# Design review: an antibody Fv against SufBD protein

Target, SufBD protein from Eubacteriales (possibly a single domain): MEISSYIACLTGKDAKAACALTEQIAAESRDSGHWAPHLADFAALLQHKNSLVRNRGIYILAANAKWAGQEEFGILMDEFLRHITDEKPITARQCIQALPEIAAAQPGLVPRIRKMLEHADLTGYRDSMRPLLLKDIAAVLEQLP

Starting Fv: VH: QVQLQESGPGLVKPSETLSLTCTVSGFPITRSFVHWVRQAPGKGLEWLGVILGTGRTNYNTPFTSRLTISVDTSKNQFSLKLSSVTAADTAVYYCARRYDGALAHWGQGTLVTVSS VL: EIVLTQSPDFQSVTPKEKVTITCRASQSVRNFLHWYQQKPDQSPKLLIKHASTLESGIPSRFSGSGSGTDFTLTINSLEAEDAATYYCQQDDVAPVTFGQGTKLEIK

This is the structural model for those sequences.
Amino acid sequence: MEISSYIACLTGKDAKAACALTEQIAAESRDSGHWAPHLADFAALLQHKNSLVRNRGIYILAANAKWAGQEEFGILMDEFLRHITDEKPITARQCIQALPEIAAAQPGLVPRIRKMLEHADLTGYRDSMRPLLLKDIAAVLEQLP
Amino acid sequence: QVQLQESGPGLVKPSETLSLTCTVSGFPITRSFVHWVRQAPGKGLEWLGVILGTGRTNYNTPFTSRLTISVDTSKNQFSLKLSSVTAADTAVYYCARRYDGALAHWGQGTLVTVSS
Amino acid sequence: EIVLTQSPDFQSVTPKEKVTITCRASQSVRNFLHWYQQKPDQSPKLLIKHASTLESGIPSRFSGSGSGTDFTLTINSLEAEDAATYYCQQDDVAPVTFGQGTKLEIK
Repeated sequence: MEISSYIACLTGKDAKAACALTEQIAAESRDSGHWAPHLADFAALLQHKNSLVRNRGIYILAANAKWAGQEEFGILMDEFLRHITDEKPITARQCIQALPEIAAAQPGLVPRIRKMLEHADLTGYRDSMRPLLLKDIAAVLEQLP
Repeated sequence: QVQLQESGPGLVKPSETLSLTCTVSGFPITRSFVHWVRQAPGKGLEWLGVILGTGRTNYNTPFTSRLTISVDTSKNQFSLKLSSVTAADTAVYYCARRYDGALAHWGQGTLVTVSS
Repeated sequence: EIVLTQSPDFQSVTPKEKVTITCRASQSVRNFLHWYQQKPDQSPKLLIKHASTLESGIPSRFSGSGSGTDFTLTINSLEAEDAATYYCQQDDVAPVTFGQGTKLEIK
């Protein structure tokens, strides 16, 4: 099956199938680098208008950080880190919560991750959501080496 | 079938800019990483940098002030420019595509000699 | 920068013998260590990726092992066509680096 078929499912109308496929890819990525050749394809999901699609990209990229070389993964992180302040607060929280796994897999990216978290502009979020994002950021900063 | 082919002038004068192209086919350019690696005569391999086909780059530290790697997807071409060259830049220059976790596809290389 | 030190620098070998080449990293690169073969006037050719995974189309006489800092490339029954220079390469820690190379010649 070609990568384009997997991307079509992850961006398609059947949210149950897309969620199941996301979980399958992440589970397979636990012990195998099978999906790592396709990380640029999964990173393109981060630009999707639908926040559920962006969430799937975040999850898959984090699960595969350990299979990627630092130079290439660092390039993909340019877009990933923008989602620390994703327009949808739930997606922003998932992005922030994914960073400890990425930092463990990619120690050379820790200074960049720390800087982005420390300078995150949360002023665009509702008062009810901003404290939750601040709490997530603080927790992640404490986990970084 | 995946193909990469380097081209450019074989001779460049000191202090000028070395310019090379890597013409590619057989893979989805905008979603691919292409690396540039060089090898001075009789020496080992030296990594220069990487580009994602959308244009984002990382460069090896000694080259950050002189090196530009770019892509033109309409022409299926990656390009390398290295400014202010000296004899130390004489090498065979390779482009290589990362696939399945390593540099699986290489061009044939092109020798560039820096000489008066 | 991670320094990869190969051993030996040069080895003259007899066909059908087992050949072992080592690569030592100055700090852990986990399993992000790859092996390439380069014949004179040719581009490098990928043999082994992620320490031990054989690249498609590469003869099974080639194998790789190791993790962390110590890695080995093995050729279990050397053939005349295996005369080449062999490089290890890591991409776990920026920048990407290569070992200095190991040249194999046939007696």

The site is largely helical and acidic. A loop at Ala68 and Gly69 leads into a helix bearing Gln70, Glu71, Glu72, the hydrophobic Ile75 and Leu76, then Asp78 and Glu79. Asp41 lies on another helix.

Binder residues are marked HC (heavy chain) or LC (light chain), and unmarked residues are the target's. Numbering is sequential along each chain. All structures, and all verdicts on whether a swap strengthens, weakens or preserves binding, come from computation rather than measurement. Each round builds on the best design so far, called the reference.

## Round 1: LC Phe32 to threonine

Threonine goes in place of LC Phe32, whose CDR-L1 ring rests against Trp67, Ala68 and Gly69. Against the starting reference, the swap is predicted to leave binding about the same, and it is not kept.

Threonine makes no steady contact, while HC Asn58 gains a hydrogen bond to Glu71. Either the ring contributes little or the new bond compensates.

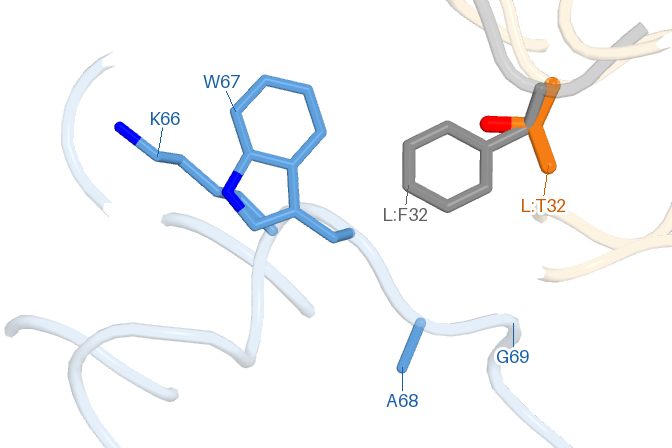
Threonine in place of LC Phe32 near Trp67, Ala68 and Gly69, with the old side chain gray, the new one orange and target residues blue. The close-ups each come from a single predicted structure, whose polar contacts are dashed; the description keeps to bonds found in a majority of the models.

## Round 2: HC Arg31 to lysine, LC Asp91 to asparagine, LC Ala94 to valine

Lysine replaces HC Arg31, which salt-bridges Asp41 from CDR-H1. In CDR-L3, asparagine replaces LC Asp91 and valine replaces LC Ala94, both of which bond to Gln70 through their backbones. What these swaps do is boost predicted binding, making this the reference.

Lysine keeps the bridge. LC Asn91 hydrogen-bonds to Glu71, LC Val94 adds packing against Gln70 and Glu71, and HC Arg98 gains a salt bridge to Glu71. Removing a negative charge plausibly lets that glutamate settle in, though the swaps are not separated here.

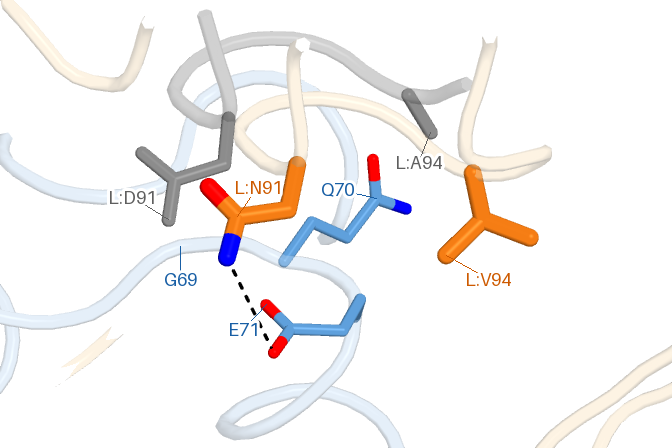
Asparagine in place of LC Asp91 and valine in place of LC Ala94, beside Gln70 and Glu71.

## Round 3: LC Asn91 to serine

Serine goes in place of LC Asn91, a hydrogen-bond partner of Glu71. If this swap is applied, binding is expected to go down, so asparagine stays.

Serine only grazes Gly69, Gln70 and Glu71, and is probably too short to make the bond.

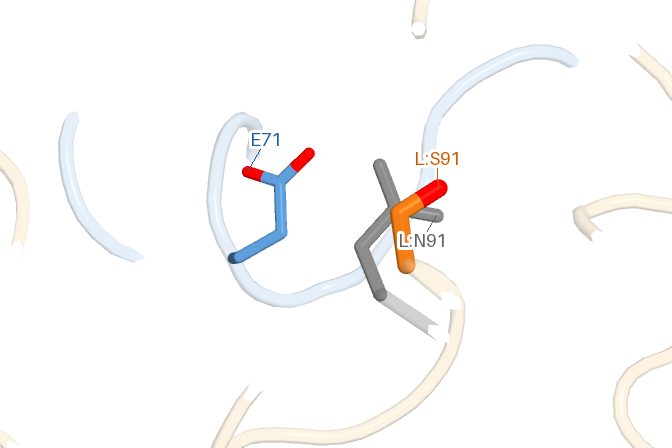
Serine in place of LC Asn91, beside Glu71.

## Round 4: HC His35 to phenylalanine, HC Arg56 to leucine, LC Phe32 to tyrosine

Phenylalanine replaces HC His35, which brushes Glu71. Leucine replaces HC Arg56, which salt-bridges Asp78 and Glu79 from CDR-H2, and tyrosine replaces LC Phe32 against Trp67 through Gly69. The predicted effect on the binder's hold: far looser. The reference stands.

No reliable pose emerges, so contacts cannot explain the drop. Lost charge pairing is one possibility.

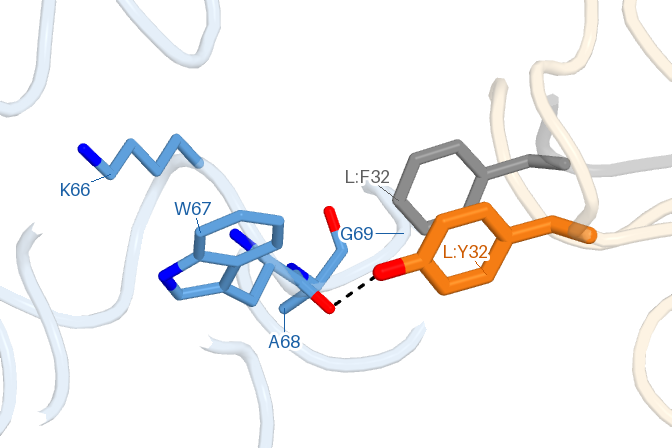
Tyrosine in place of LC Phe32, near Trp67, Ala68 and Gly69.

## Round 5: HC Lys31 to arginine, LC Val93 to isoleucine

Arginine returns in place of HC Lys31, the partner of Asp41, and isoleucine replaces LC Val93, which skims Gln70. After these swaps, the binder is predicted to hold on more tightly than the reference, and both carry forward.

The contacts at both positions are essentially unchanged and do not explain the gain.

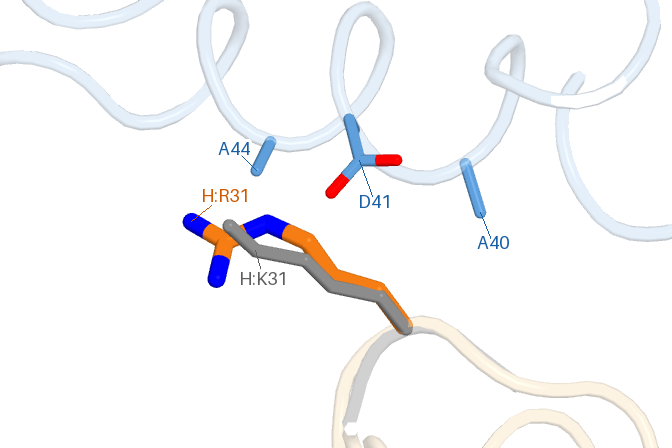
Arginine in place of HC Lys31, near Ala40, Asp41 and Ala44.

## Round 6: HC His35 to arginine, HC Arg56 to tryptophan, HC Thr57 to methionine

Arginine replaces HC His35, now resting against Glu71. Tryptophan replaces HC Arg56, the bridge to Asp78 and Glu79, and methionine replaces HC Thr57, which hardly reaches Ile75. Against the reference, the trio is predicted to make a far poorer binder and is dropped.

The complex cannot be modelled with confidence. Three bulkier side chains may crowd the interface.

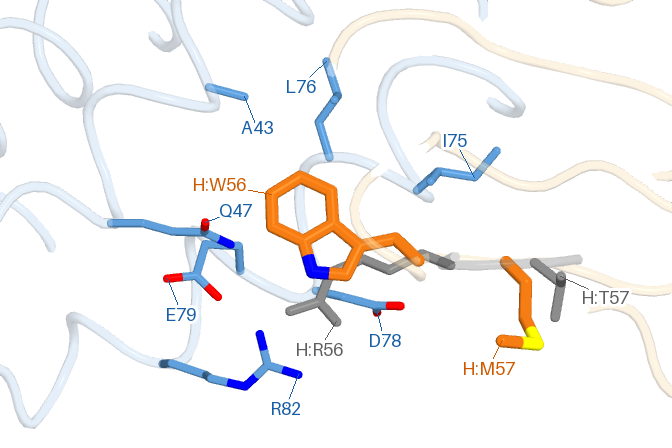
Tryptophan in place of HC Arg56 and methionine in place of HC Thr57, near Ile75, Asp78, Glu79 and Arg82.

## Round 7: HC Arg31 to tyrosine, HC Asp100 to isoleucine, LC Asp92 to asparagine

Tyrosine replaces HC Arg31 at Asp41, and isoleucine replaces HC Asp100, which grazes Pro37 from CDR-H3. Asparagine replaces LC Asp92, whose backbone bonds to that of Gln70. What this does, basically, is leave predicted binding as it was, so the reference holds.

Tyrosine trades the salt bridge for packing along Ala40, Asp41 and Ala44. Isoleucine stays peripheral and LC Asn92 loses the backbone bond. Among other shifts, HC His35 gains a hydrogen bond to Glu72 and HC Arg56 loses its Glu79 bridge. Gains and losses may cancel.

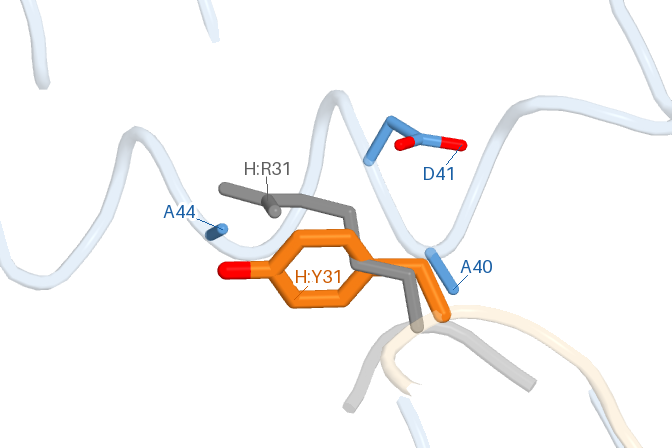
Tyrosine in place of HC Arg31, near Ala40, Asp41 and Ala44.

## Round 8: HC Arg56 to leucine, LC Asp92 to tyrosine, LC Val94 to serine

Leucine replaces HC Arg56 at Asp78 and Glu79. Tyrosine replaces LC Asp92 and serine replaces LC Val94, both backbone partners of Gln70. If these swaps are applied, computed binding goes down, and none is kept.

Leucine lies against Ile75 and tyrosine against Pro107, while serine preserves valine's contacts. The HC Arg56 bridges, the LC Asp92 backbone bond and the HC Arg98 bridge to Glu71 all disappear, probably outweighing gains such as a bond from HC His35 to Glu72.

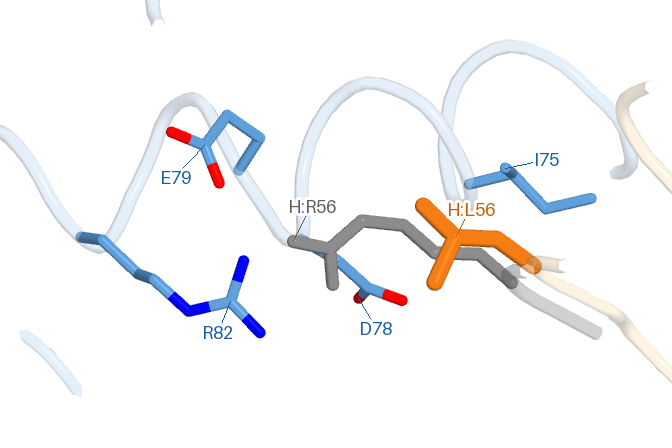
Leucine in place of HC Arg56, near Ile75, Asp78, Glu79 and Arg82.

## Round 9: LC Asn91 to serine

Serine again replaces LC Asn91, still bonded to Glu71 in the newer reference. The modelled effect on the binder's hold: looser. Asparagine remains.

Serine touches Glu71 without hydrogen-bonding, and LC Val94 loses its grip on Gln70. With round 3, this suggests that asparagine's bond helps seat CDR-L3.

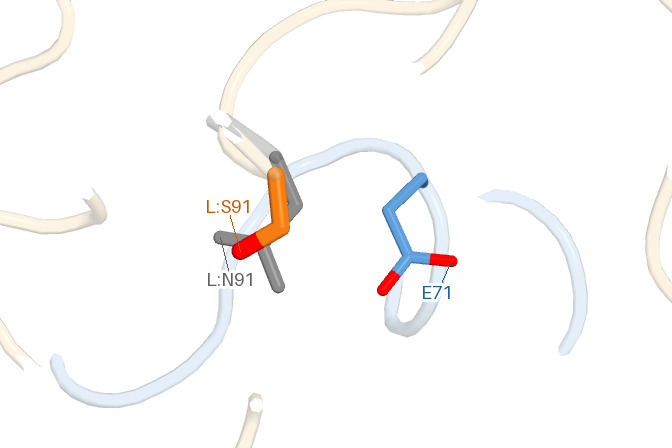
Serine in place of LC Asn91, next to Glu71.

## Round 10: HC Asn58 to isoleucine, LC Ile93 to valine, LC Val94 to alanine

Isoleucine replaces HC Asn58, which lies against Ile75. LC Ile93, skimming Gln70, reverts to valine, and LC Val94, against Gln70 and Glu71, reverts to alanine. After these swaps, the binder is predicted to hold on far more loosely than the reference, which stays.

HC Ile58 touches Glu71 and Ile75, while LC Ala94 loses the packing and the backbone bond. A loosened CDR-L3 or a nonpolar group against Glu71 could be responsible.

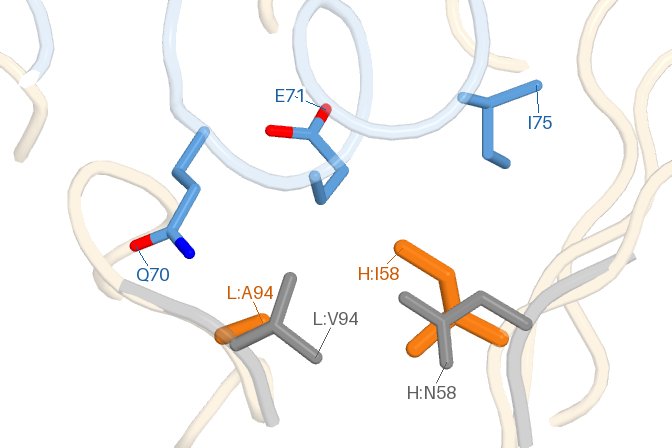
Alanine in place of LC Val94 and isoleucine in place of HC Asn58, near Gln70, Glu71 and Ile75.

## Round 11: HC Arg31 to tyrosine, LC Asp92 to glutamate

Tyrosine replaces HC Arg31 at Asp41, and glutamate replaces LC Asp92 at the Gln70 backbone. Against the reference, the pair is predicted to make a much poorer binder and is set aside.

There is no trustworthy pose to inspect. Tyrosine is tolerated in round 7, so suspicion falls on the longer acid near an acidic surface, or on the combination.

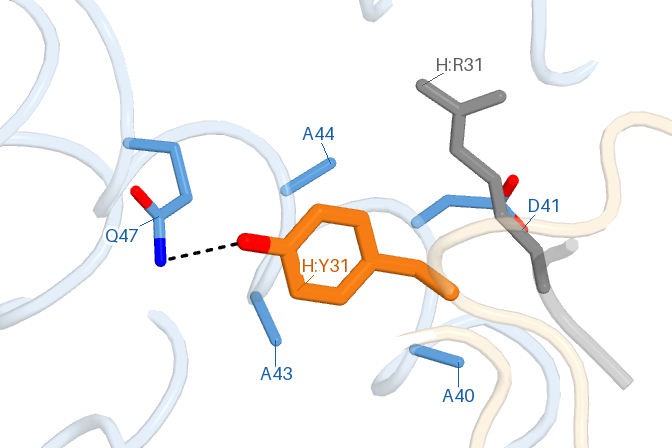
Tyrosine in place of HC Arg31, near Ala40, Asp41, Ala44 and Gln47.

## Round 12: HC Asn58 to aspartate

Aspartate goes in place of HC Asn58, which meets Ile75 from CDR-H2. What this swap does is boost predicted binding, and the design becomes the reference.

Aspartate also lies against Ile75, so contacts do not explain why an added acid helps on this acidic site. It might help position nearby HC Arg56, but that is conjecture.

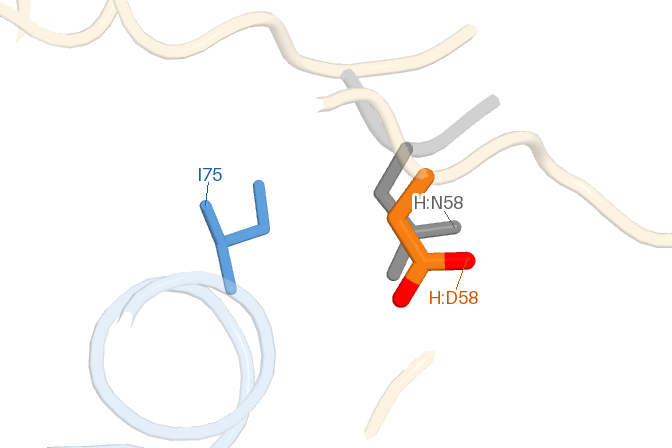
Aspartate in place of HC Asn58, beside Ile75.

## Round 13: HC Arg31 to lysine, LC Val96 to isoleucine

Lysine replaces HC Arg31 at Asp41, and isoleucine replaces LC Val96, which sits against Glu71. If both are applied, binding is expected to fall, so neither is kept.

Both positions retain their contacts, leaving the cause unclear. A preference for arginine over lysine would fit round 5, but is never tested alone.

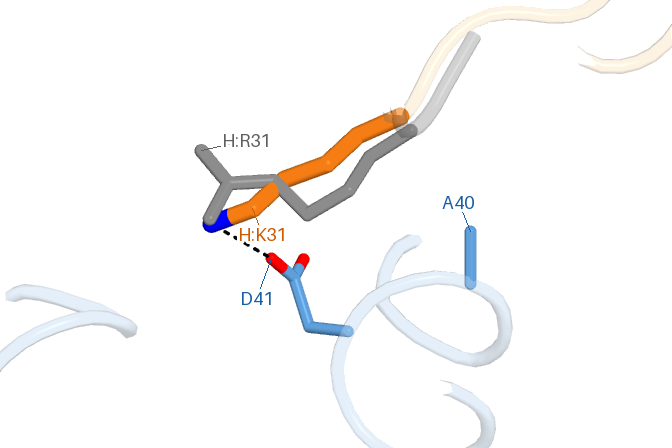
Lysine in place of HC Arg31, near Ala40 and Asp41.

## Round 14: LC Asp92 to asparagine

Asparagine goes in place of LC Asp92, the backbone partner of Gln70. The predicted effect on the binder's hold: neither tighter nor looser. The reference is unchanged.

The backbone bond survives, although HC His35 slips off Glu71. The charge at LC 92 appears dispensable, as suits a main-chain contact.

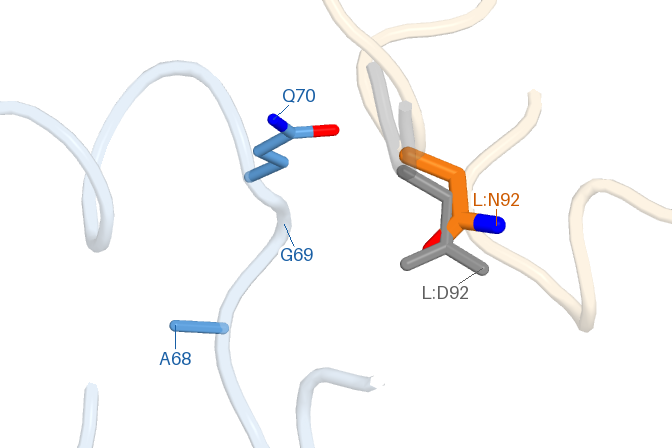
Asparagine in place of LC Asp92, near Ala68, Gly69 and Gln70.

## Round 15: HC Arg31 to tryptophan, LC Arg30 to serine

Tryptophan replaces HC Arg31 at Asp41, and serine replaces LC Arg30, which hydrogen-bonds from CDR-L1 to the backbone of Lys66 and Ala68. After these swaps, the modelled hold is far looser than the reference's, and both are discarded.

No dependable pose is found. Losing two polar anchors, and two positive charges facing an acidic target, is a plausible cause.

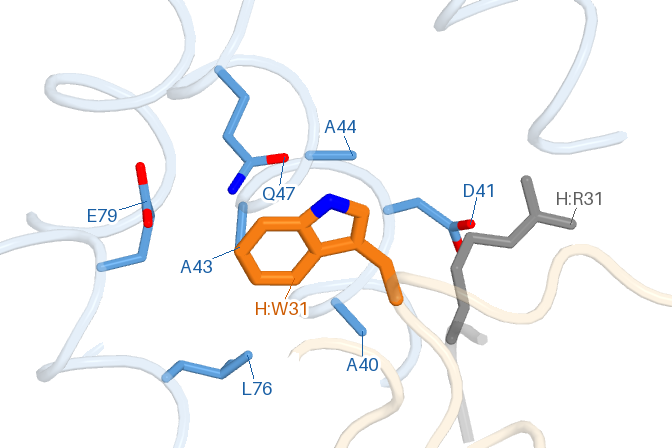
Tryptophan in place of HC Arg31, near Asp41, Ala44, Leu76 and Glu79.

## The resulting design

The best design is that of round 12: VH: QVQLQESGPGLVKPSETLSLTCTVSGFPITRSFVHWVRQAPGKGLEWLGVILGTGRTDYNTPFTSRLTISVDTSKNQFSLKLSSVTAADTAVYYCARRYDGALAHWGQGTLVTVSS VL: EIVLTQSPDFQSVTPKEKVTITCRASQSVRNFLHWYQQKPDQSPKLLIKHASTLESGIPSRFSGSGSGTDFTLTINSLEAEDAATYYCQQNDIVPVTFGQGTKLEIK

It differs from the start by HC Asp58, LC Asn91, LC Ile93 and LC Val94. It is predicted to bind far better, with a confidently modelled interface.

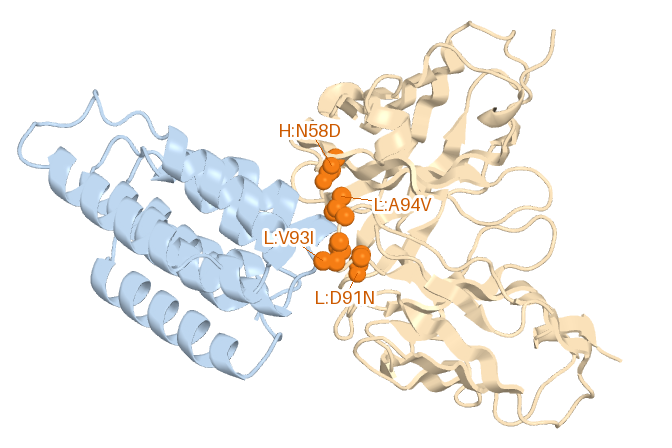
The final complex, with the target pale blue, the binder pale orange and side chains that differ from the start as orange spheres.

## What this target wants

The predictions favor a binder organized around Gln70, Glu71 and Glu72. HC Arg98 bridges both glutamates, the backbones of LC 92 and LC 94 hold Gln70, and valines at LC 94 and LC 96 flank Glu71. HC Phe33, HC Val50 and HC Leu52 give Ile75 a hydrophobic cover. The cleanest preferences, from single swaps, are asparagine over serine at LC 91 and aspartate over asparagine at HC 58.

Around this core, the favored design keeps arginines at HC 31 for Asp41, LC 30 for the target backbone, and HC 56 near Asp78. Every variant lacking HC Arg56 fares worse, though each carries other swaps and its salt bridges are absent from the final model. LC 32 tolerates threonine, and LC 92 asparagine.

The predictions argue against shortening LC Asn91. Less certainly, because the evidence comes from combined swaps, they disfavor bulky replacements for HC His35, glutamate at LC 92, alanine at LC 94 and removing several outer arginines together.